# Shaping a nanobody against a nucleotidyltransferase domain

How does a binder grip a surface where helices, strands and loops mix oily side chains with charged ones? Covering nonpolar groups pays, but polar groups stripped of water need new partners. A nanobody faces this problem here, against a nucleotidyltransferase domain-containing protein from Chloroflexota. All structures and outcomes come from computation, not from experiment.

The target, possibly one domain of the protein: MPNQTVQQAIQMMVERLVARFDPEQIILFGSQARESANPASDVDLLVIMPFSGSKRAKQLEMRVALRDITIPKDIILATPDEVTRRRDIVGTIIRPALREGKVLYARSPE

The starting nanobody: QVQLVESGGGLVQVGGSLRLSCVVSGSISDDYPMGWYRQAPGKRREMVADIFIFGLIKYAGSVKGRFTISRDNAKKTSYLQMNNVKPEDTGVYYCRLVIYRPYWGQGTQVTVSS

Co-folded model of the target and the binder:
């Protein structure tokens, strides 16, 4: 688990991402999701949601929305279809994120 | 193996209070989203309240101010405090736990009578 200061930053990021983008899920992965986390490590977030247009443009929009939160972070955007296709594929970012990550937010089913 | 057990349902008078509990068993971390959902006959299952790791809480508009979700991580238990209940609160209440996919309990019936 991340230390208290990093947890507060993640909380702020999750709340803002949820309010502005209405994602289906947000998953913490990488070193901050593991017990061996280095406090200086980036916060790696997988944001799962449908989107149209450029993935790169949408990821930039998210980074701009979070620019005042100065903790080092990396935002990876994936559609639900990409997650379904890649969840069991060795070598993808998706597979370890789902296997080793911590779900921070999940939208209620309709 | 993860199991969810709801308890605390039953008959309650309009304006009354009821507290639901959901105990999680199995070898899991305390760091997963939990929530309460309900389903009335002929209607879709709807979110009532969700509590996420790091303390984010969401409520359905119809219950905000009347219901409170909480958790006790040491007991691996989620609670739904239902105050000032209304007839439309009648239904089967389900506990939800999200790991890599949702897990559901079997549900507990809440019936609001006048």

The starting design has no reliably predicted pose. Each step mutates the parent sequence, meaning the best nanobody so far. Numbering runs sequentially along each chain and follows no antibody scheme.

## 1. What does F52L do in CDR2?

F52L is predicted to weaken binding and is dropped. Neither version settles into a dependable pose, so contacts cannot say why the smaller, nonaromatic side chain fares worse.

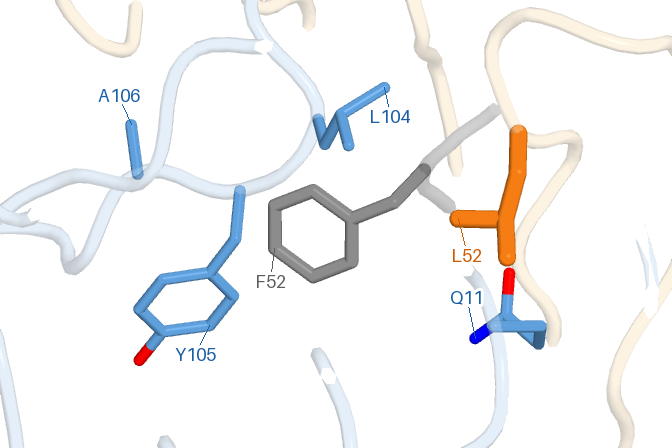
F52L near target Q11, L104, Y105 and A106, with the old side chain gray, the new one orange and target residues blue. In every panel, a dashed line is a polar contact in that particular model; the discussion ignores those that don't recur across predictions.

## 2. What follows from F54Y+L56F in CDR2?

The pair is predicted to strengthen binding and enters the parent sequence. A defined pose now appears: binder Y54 rests against target P2, Q7, I10, Q11 and L104, while binder F56 covers target V14, E15, V18 and Y105. The rings plausibly suit this largely helical patch by covering its nonpolar surface, though neither can be credited alone.

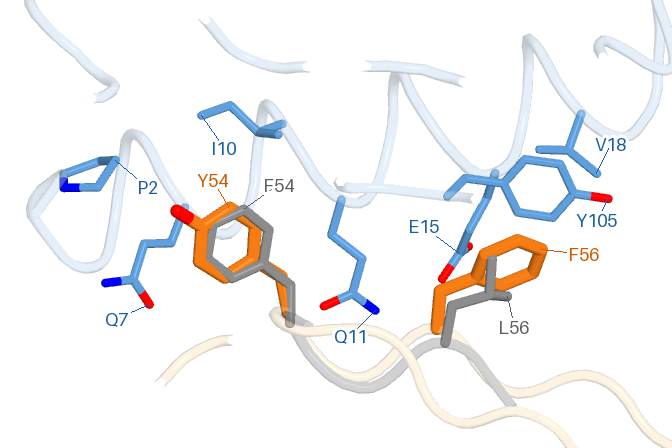
F54Y+L56F with target P2, Q7, I10, Q11, E15, V18 and Y105.

## 3. How does P33M+R96N fare?

It comes out far behind in the prediction and is discarded. In the parent sequence, P33 in CDR1 lies against target V103, and R96 in CDR3 brushes target A106 through P109. The variant has no dependable pose. Losing proline's rigidity or arginine's reach could be responsible.

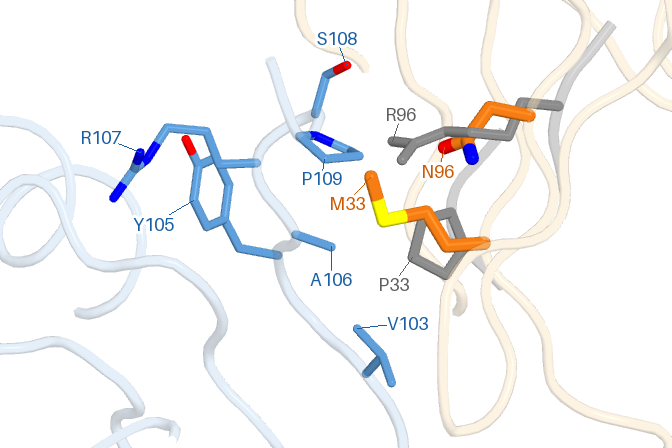
P33M+R96N beside target V103 and Y105 through P109.

## 4. What happens with G55N+K58Y in CDR2?

This variant is predicted to bind much more weakly and is set aside. Binder G55 grazes target Q11 and binder K58 hydrogen-bonds to target Y105, but after the mutations the pose is uncertain. The loop may need glycine's flexibility, lysine's bond or both.

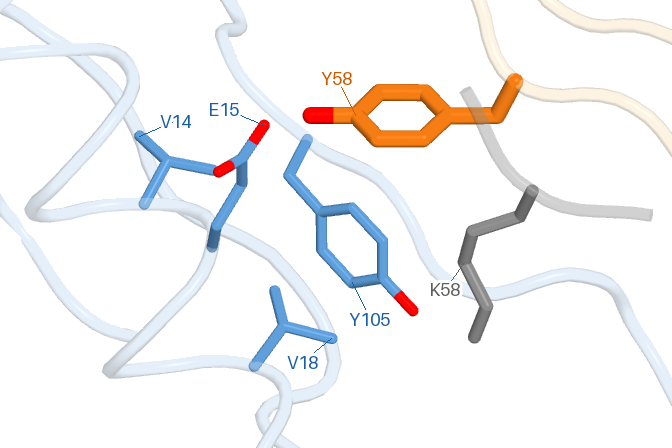
K58Y near target V14, E15, V18 and Y105.

## 5. What is the effect of I99D in CDR3?

I99D is predicted to improve binding and is kept. Aspartate, like isoleucine, only skims target V103, so the benefit may be indirect. Neighboring binder Y100 gains a backbone hydrogen bond to target Q25 and settles against target V83 and R87, although binder F56 slips off target V14 and V18.

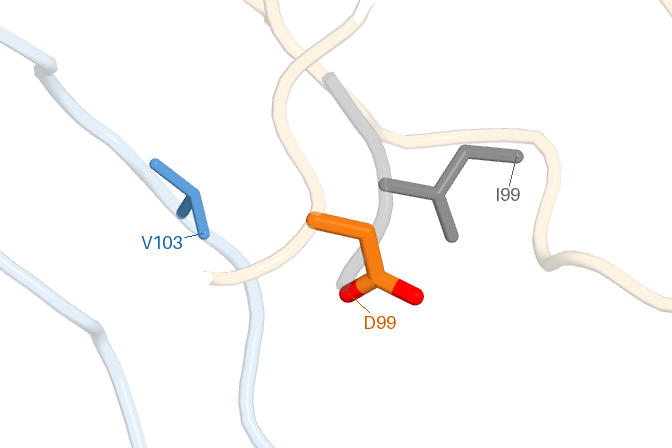
I99D next to target V103.

## 6. Where does S29A+R96I lead?

Binding is predicted to weaken sharply, and the parent sequence stands. There, S29 in CDR1 lightly touches target K102, and binder R96 hydrogen-bonds to the backbone of target R107. Isoleucine's side chain cannot make that bond, and the variant has no clear pose. Step 3 also implicates the arginine, but both steps include a second mutation.

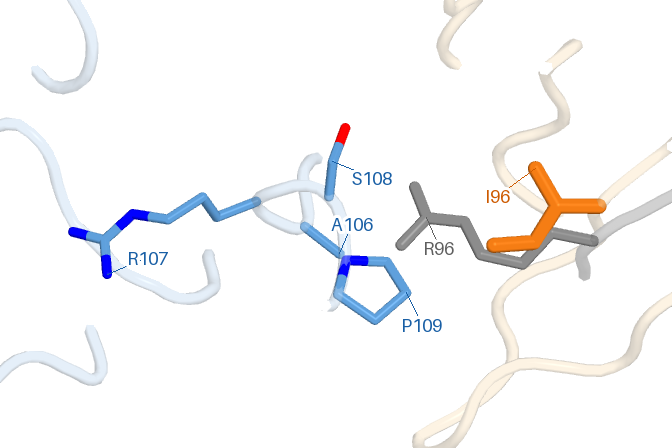
R96I beside target A106 through P109.

## 7. What does I53L change in CDR2?

I53L comes out ahead in the prediction and is carried forward. Isoleucine packs against target L104, whereas leucine only brushes it and target V103. Binder F56, meanwhile, regains target V14. Moving the side-chain branch away from the backbone may let the loop sit better.

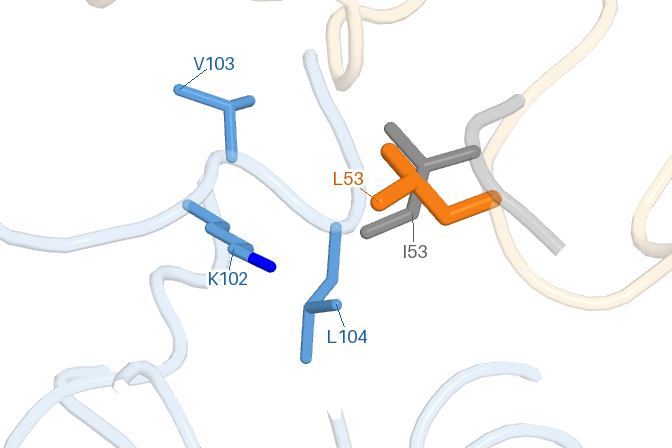
I53L with target K102, V103 and L104.

## 8. How does D50Y+Y54N turn out in CDR2?

The pair is predicted to impair binding severely and is not kept. In the parent sequence, D50 grazes target S108 and Y54 lies against target P2, Q7, I10 and L104. The variant cannot be placed reliably. Small, polar asparagine probably covers that patch poorly, and tyrosine at binder position 50 may add crowding.

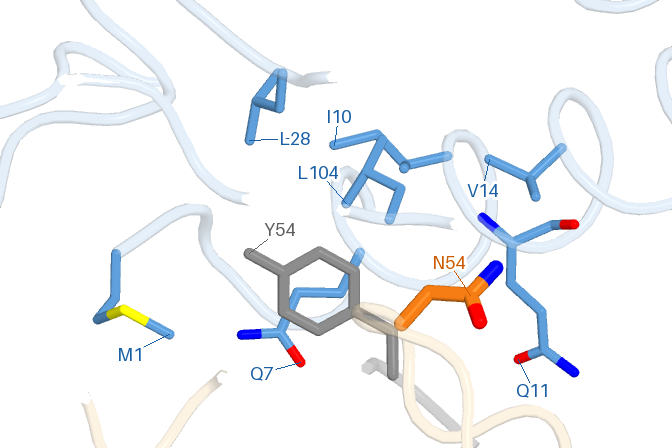
Y54N, with the variant laid onto the earlier pose, among target M1, Q7, I10, Q11, V14, L28 and L104.

## 9. What comes of L53T+R101D?

This design falls far behind in the prediction and is dropped, despite attractive new contacts. Binder T53 packs against target L104 and hydrogen-bonds to its backbone. In CDR3, D101 forms a salt bridge with target R87, where arginine had put like charges close together. Binder D31 and Y54 lose packing with target K102 and P2, respectively, but the contacts do not readily explain so large a setback.

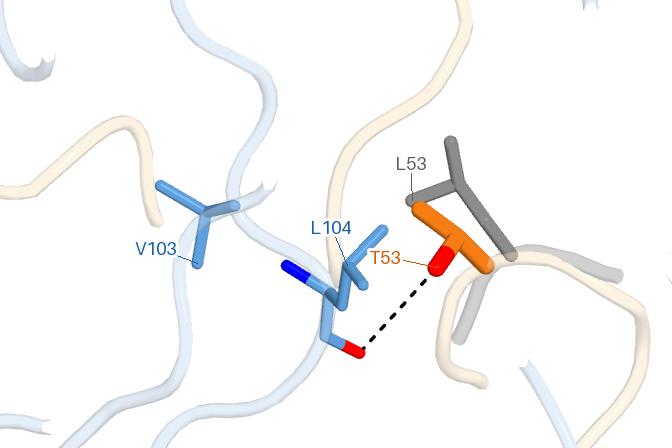
L53T beside target V103 and L104.

## 10. What does Y54F+F56A do in CDR2?

It is predicted to bind far more weakly and is rejected. Binder F54 keeps the tyrosine's partners and adds target M1. Binder A56, however, merely grazes target Q11, giving up phenylalanine's hold on target V14, E15 and Y105. That lost packing is the likelier cause, though the mutations are not separated.

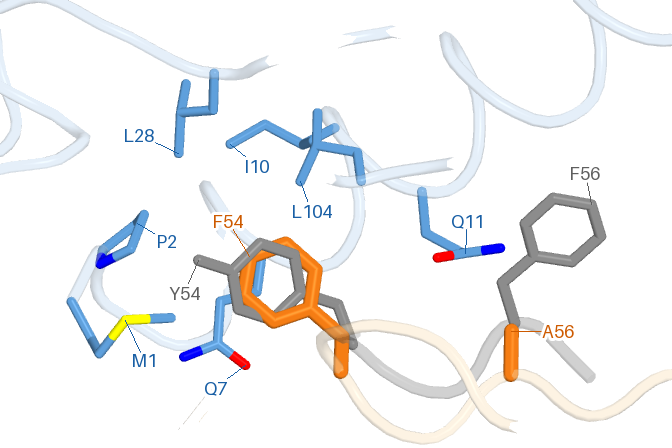
Y54F+F56A with target M1, P2, Q7, I10, Q11, L28 and L104.

## 11. How does the prediction respond to G55Y?

G55Y is predicted to weaken binding greatly, so glycine stays. Both residues make only glancing contact with target Q11, which leaves the loss unexplained by contacts. Glycine may allow a backbone shape between binder Y54 and F56 that other residues resist, an inference that also fits step 4.

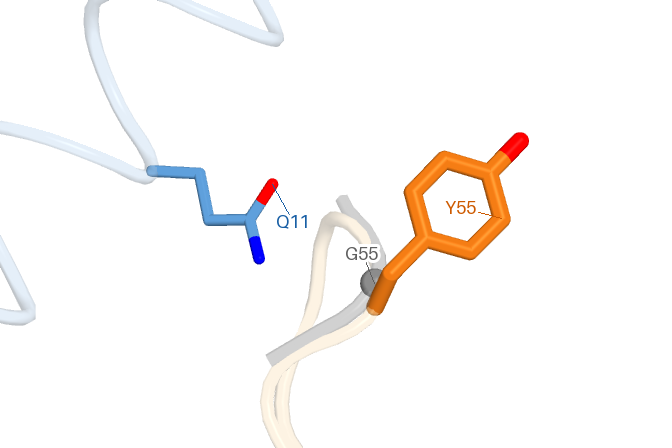
G55Y next to target Q11.

## 12. What about G55H+V98I?

The combination comes out well behind in the prediction and is discarded. Binder H55, like glycine, just brushes target Q11. In CDR3, I98 loosens valine's packing on target A106, while binder R96 and Y100 lose their hydrogen bonds to target R107 and Q25. Some packing is gained elsewhere, but losing the glycine, shifting CDR3 or both apparently cost more.

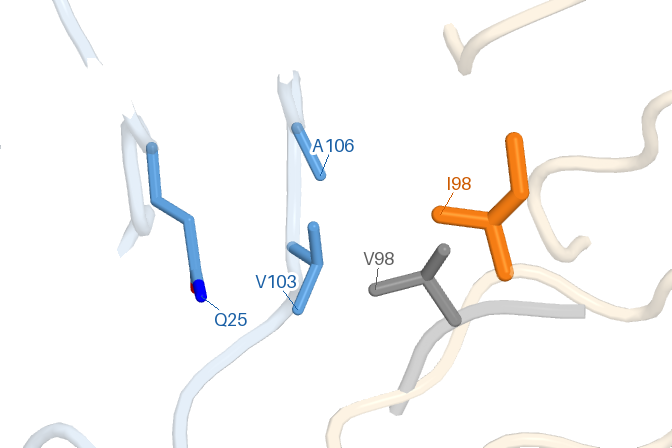
V98I with target Q25, V103 and A106.

## 13. What results from F56Y+D99Y?

The pair is predicted to impair binding and is left out. Binder Y56 retains the ring's contacts and adds target V18. Binder Y99 makes no lasting contact, where aspartate skimmed target V103, and binder Y100 loses its backbone bond to target Q25. This may undo the benefit of step 5, although the added hydroxyl at position 56 could also contribute.

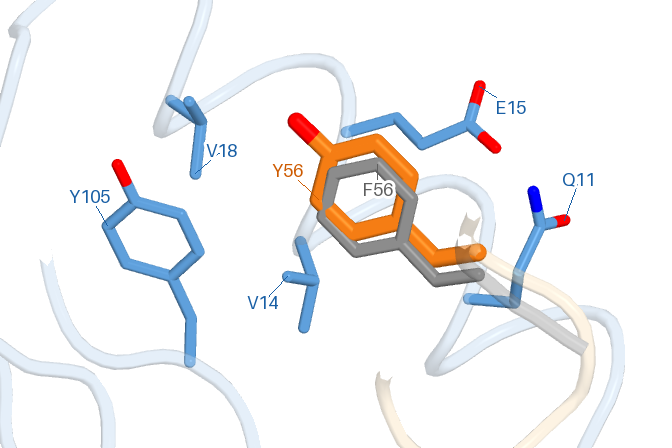
F56Y among target Q11, V14, E15, V18 and Y105.

## 14. How does F52M+L53Y perform in CDR2?

Much weaker binding is predicted, and the parent sequence is unchanged. Its F52 rests on target L104 and Y105, and its L53 lightly touches target V103 and L104. The variant lacks a trustworthy pose. Methionine may miss the ring's flat packing against this strand, or tyrosine may be too bulky next door.

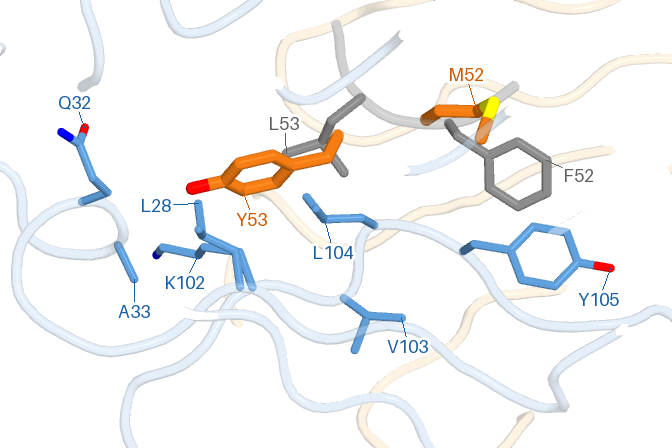
F52M+L53Y near target L28, Q32, A33 and K102 through Y105.

## 15. What does Y100R+P102E do in CDR3?

This variant is predicted to bind more tightly and becomes the parent sequence. Binder R100 hydrogen-bonds to the backbone of target R99, replacing tyrosine's contacts with target Q25, V83, R87 and L98. Binder E102 grazes target P109, where proline had no steady partner.

Binder F56 gains target V18, binder R96 gains target P109, and binder R101 no longer sits near the like charge of target R87. These shifts seem to outweigh the losses, which include the salt bridge from binder D31 to target K102. Neither mutation is tested alone.

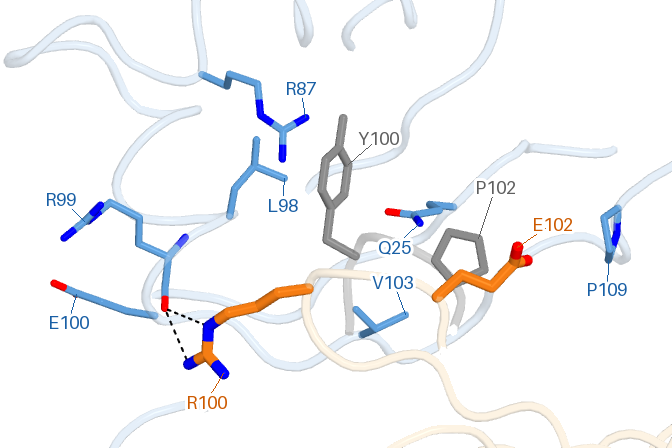
Y100R+P102E with target Q25, R87, L98, R99, E100, V103 and P109.

## 16. What happens with D50L+F52Y in CDR2?

The prediction puts it far behind, and it is dropped. Binder L50 cannot keep aspartate's hydrogen bond to target S108, and binder Y52 holds target Y105 but loses L104. Binder F56 also moves off target V14, V18 and Y105 toward Q11, suggesting that the loop as a whole is displaced.

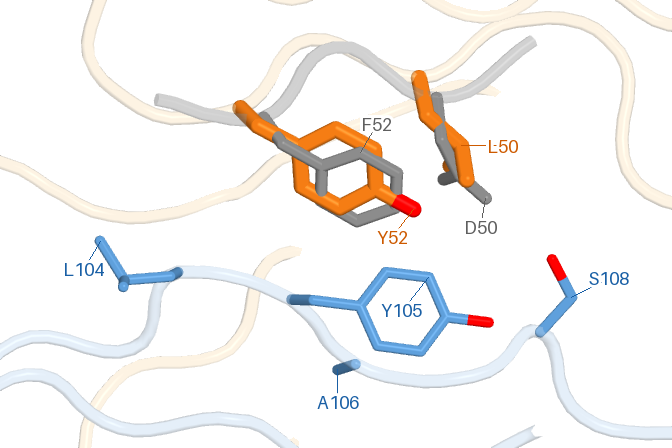
D50L+F52Y beside target L104, Y105, A106 and S108.

## 17. How does F56M+R100S compare?

It is predicted to weaken binding and is not adopted. Binder M56 keeps target V14, E15 and Y105 but loses V18. Binder S100 has no steady contact in place of arginine's bond to the backbone of target R99. Either reduced coverage or shorter reach could account for the loss.

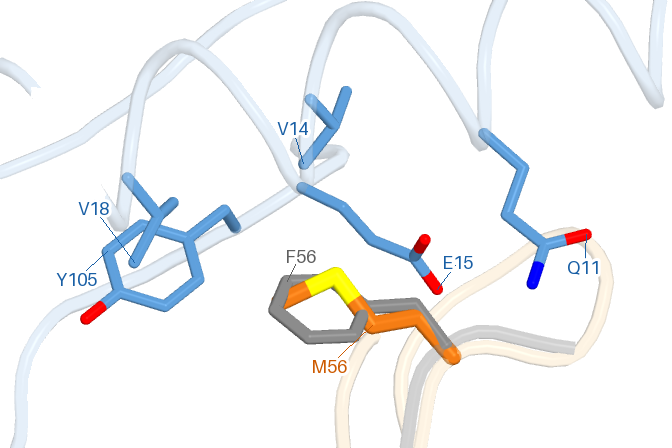
F56M among target Q11, V14, E15, V18 and Y105.

## What does this target want from a binder?

The best design, from step 15, carries I53L+F54Y+L56F+I99D+Y100R+P102E. It comes out far ahead of the start in the prediction, with a confidently modelled interface.

Its sequence: QVQLVESGGGLVQVGGSLRLSCVVSGSISDDYPMGWYRQAPGKRREMVADIFLYGFIKYAGSVKGRFTISRDNAKKTSYLQMNNVKPEDTGVYYCRLVDRREYWGQGTQVTVSS

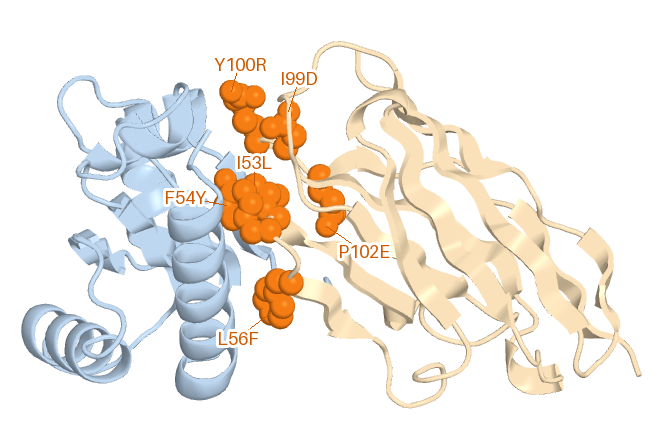
The final complex, with the target pale blue, the binder pale orange and side chains that differ from the start as orange spheres.

The predictions favor an aromatic CDR2. Binder F52 lies on target L104 and Y105, binder Y54 on target P2, Q7, I10 and L104, and binder F56 on target V14, E15, V18 and Y105. Between the rings, leucine is preferred at position 53 and glycine at 55. Compact binder P33 and V98 pack against target V103.

Around this core, the predictions favor polar partners. Binder D50 and framework Y37 hydrogen-bond to target S108, while binder R96 and R100 reach the backbone of target R107 and R99. Framework W104 covers target P109, and aspartate outdoes isoleucine at binder position 99.

The predictions argue against bulk at binder position 55 and leucine at 52. Less certainly, because the mutations come in pairs, they discourage small residues at 54 or 56 and replacement of D50 or R96. A new hydrogen bond or salt bridge is no guarantee of better predicted binding.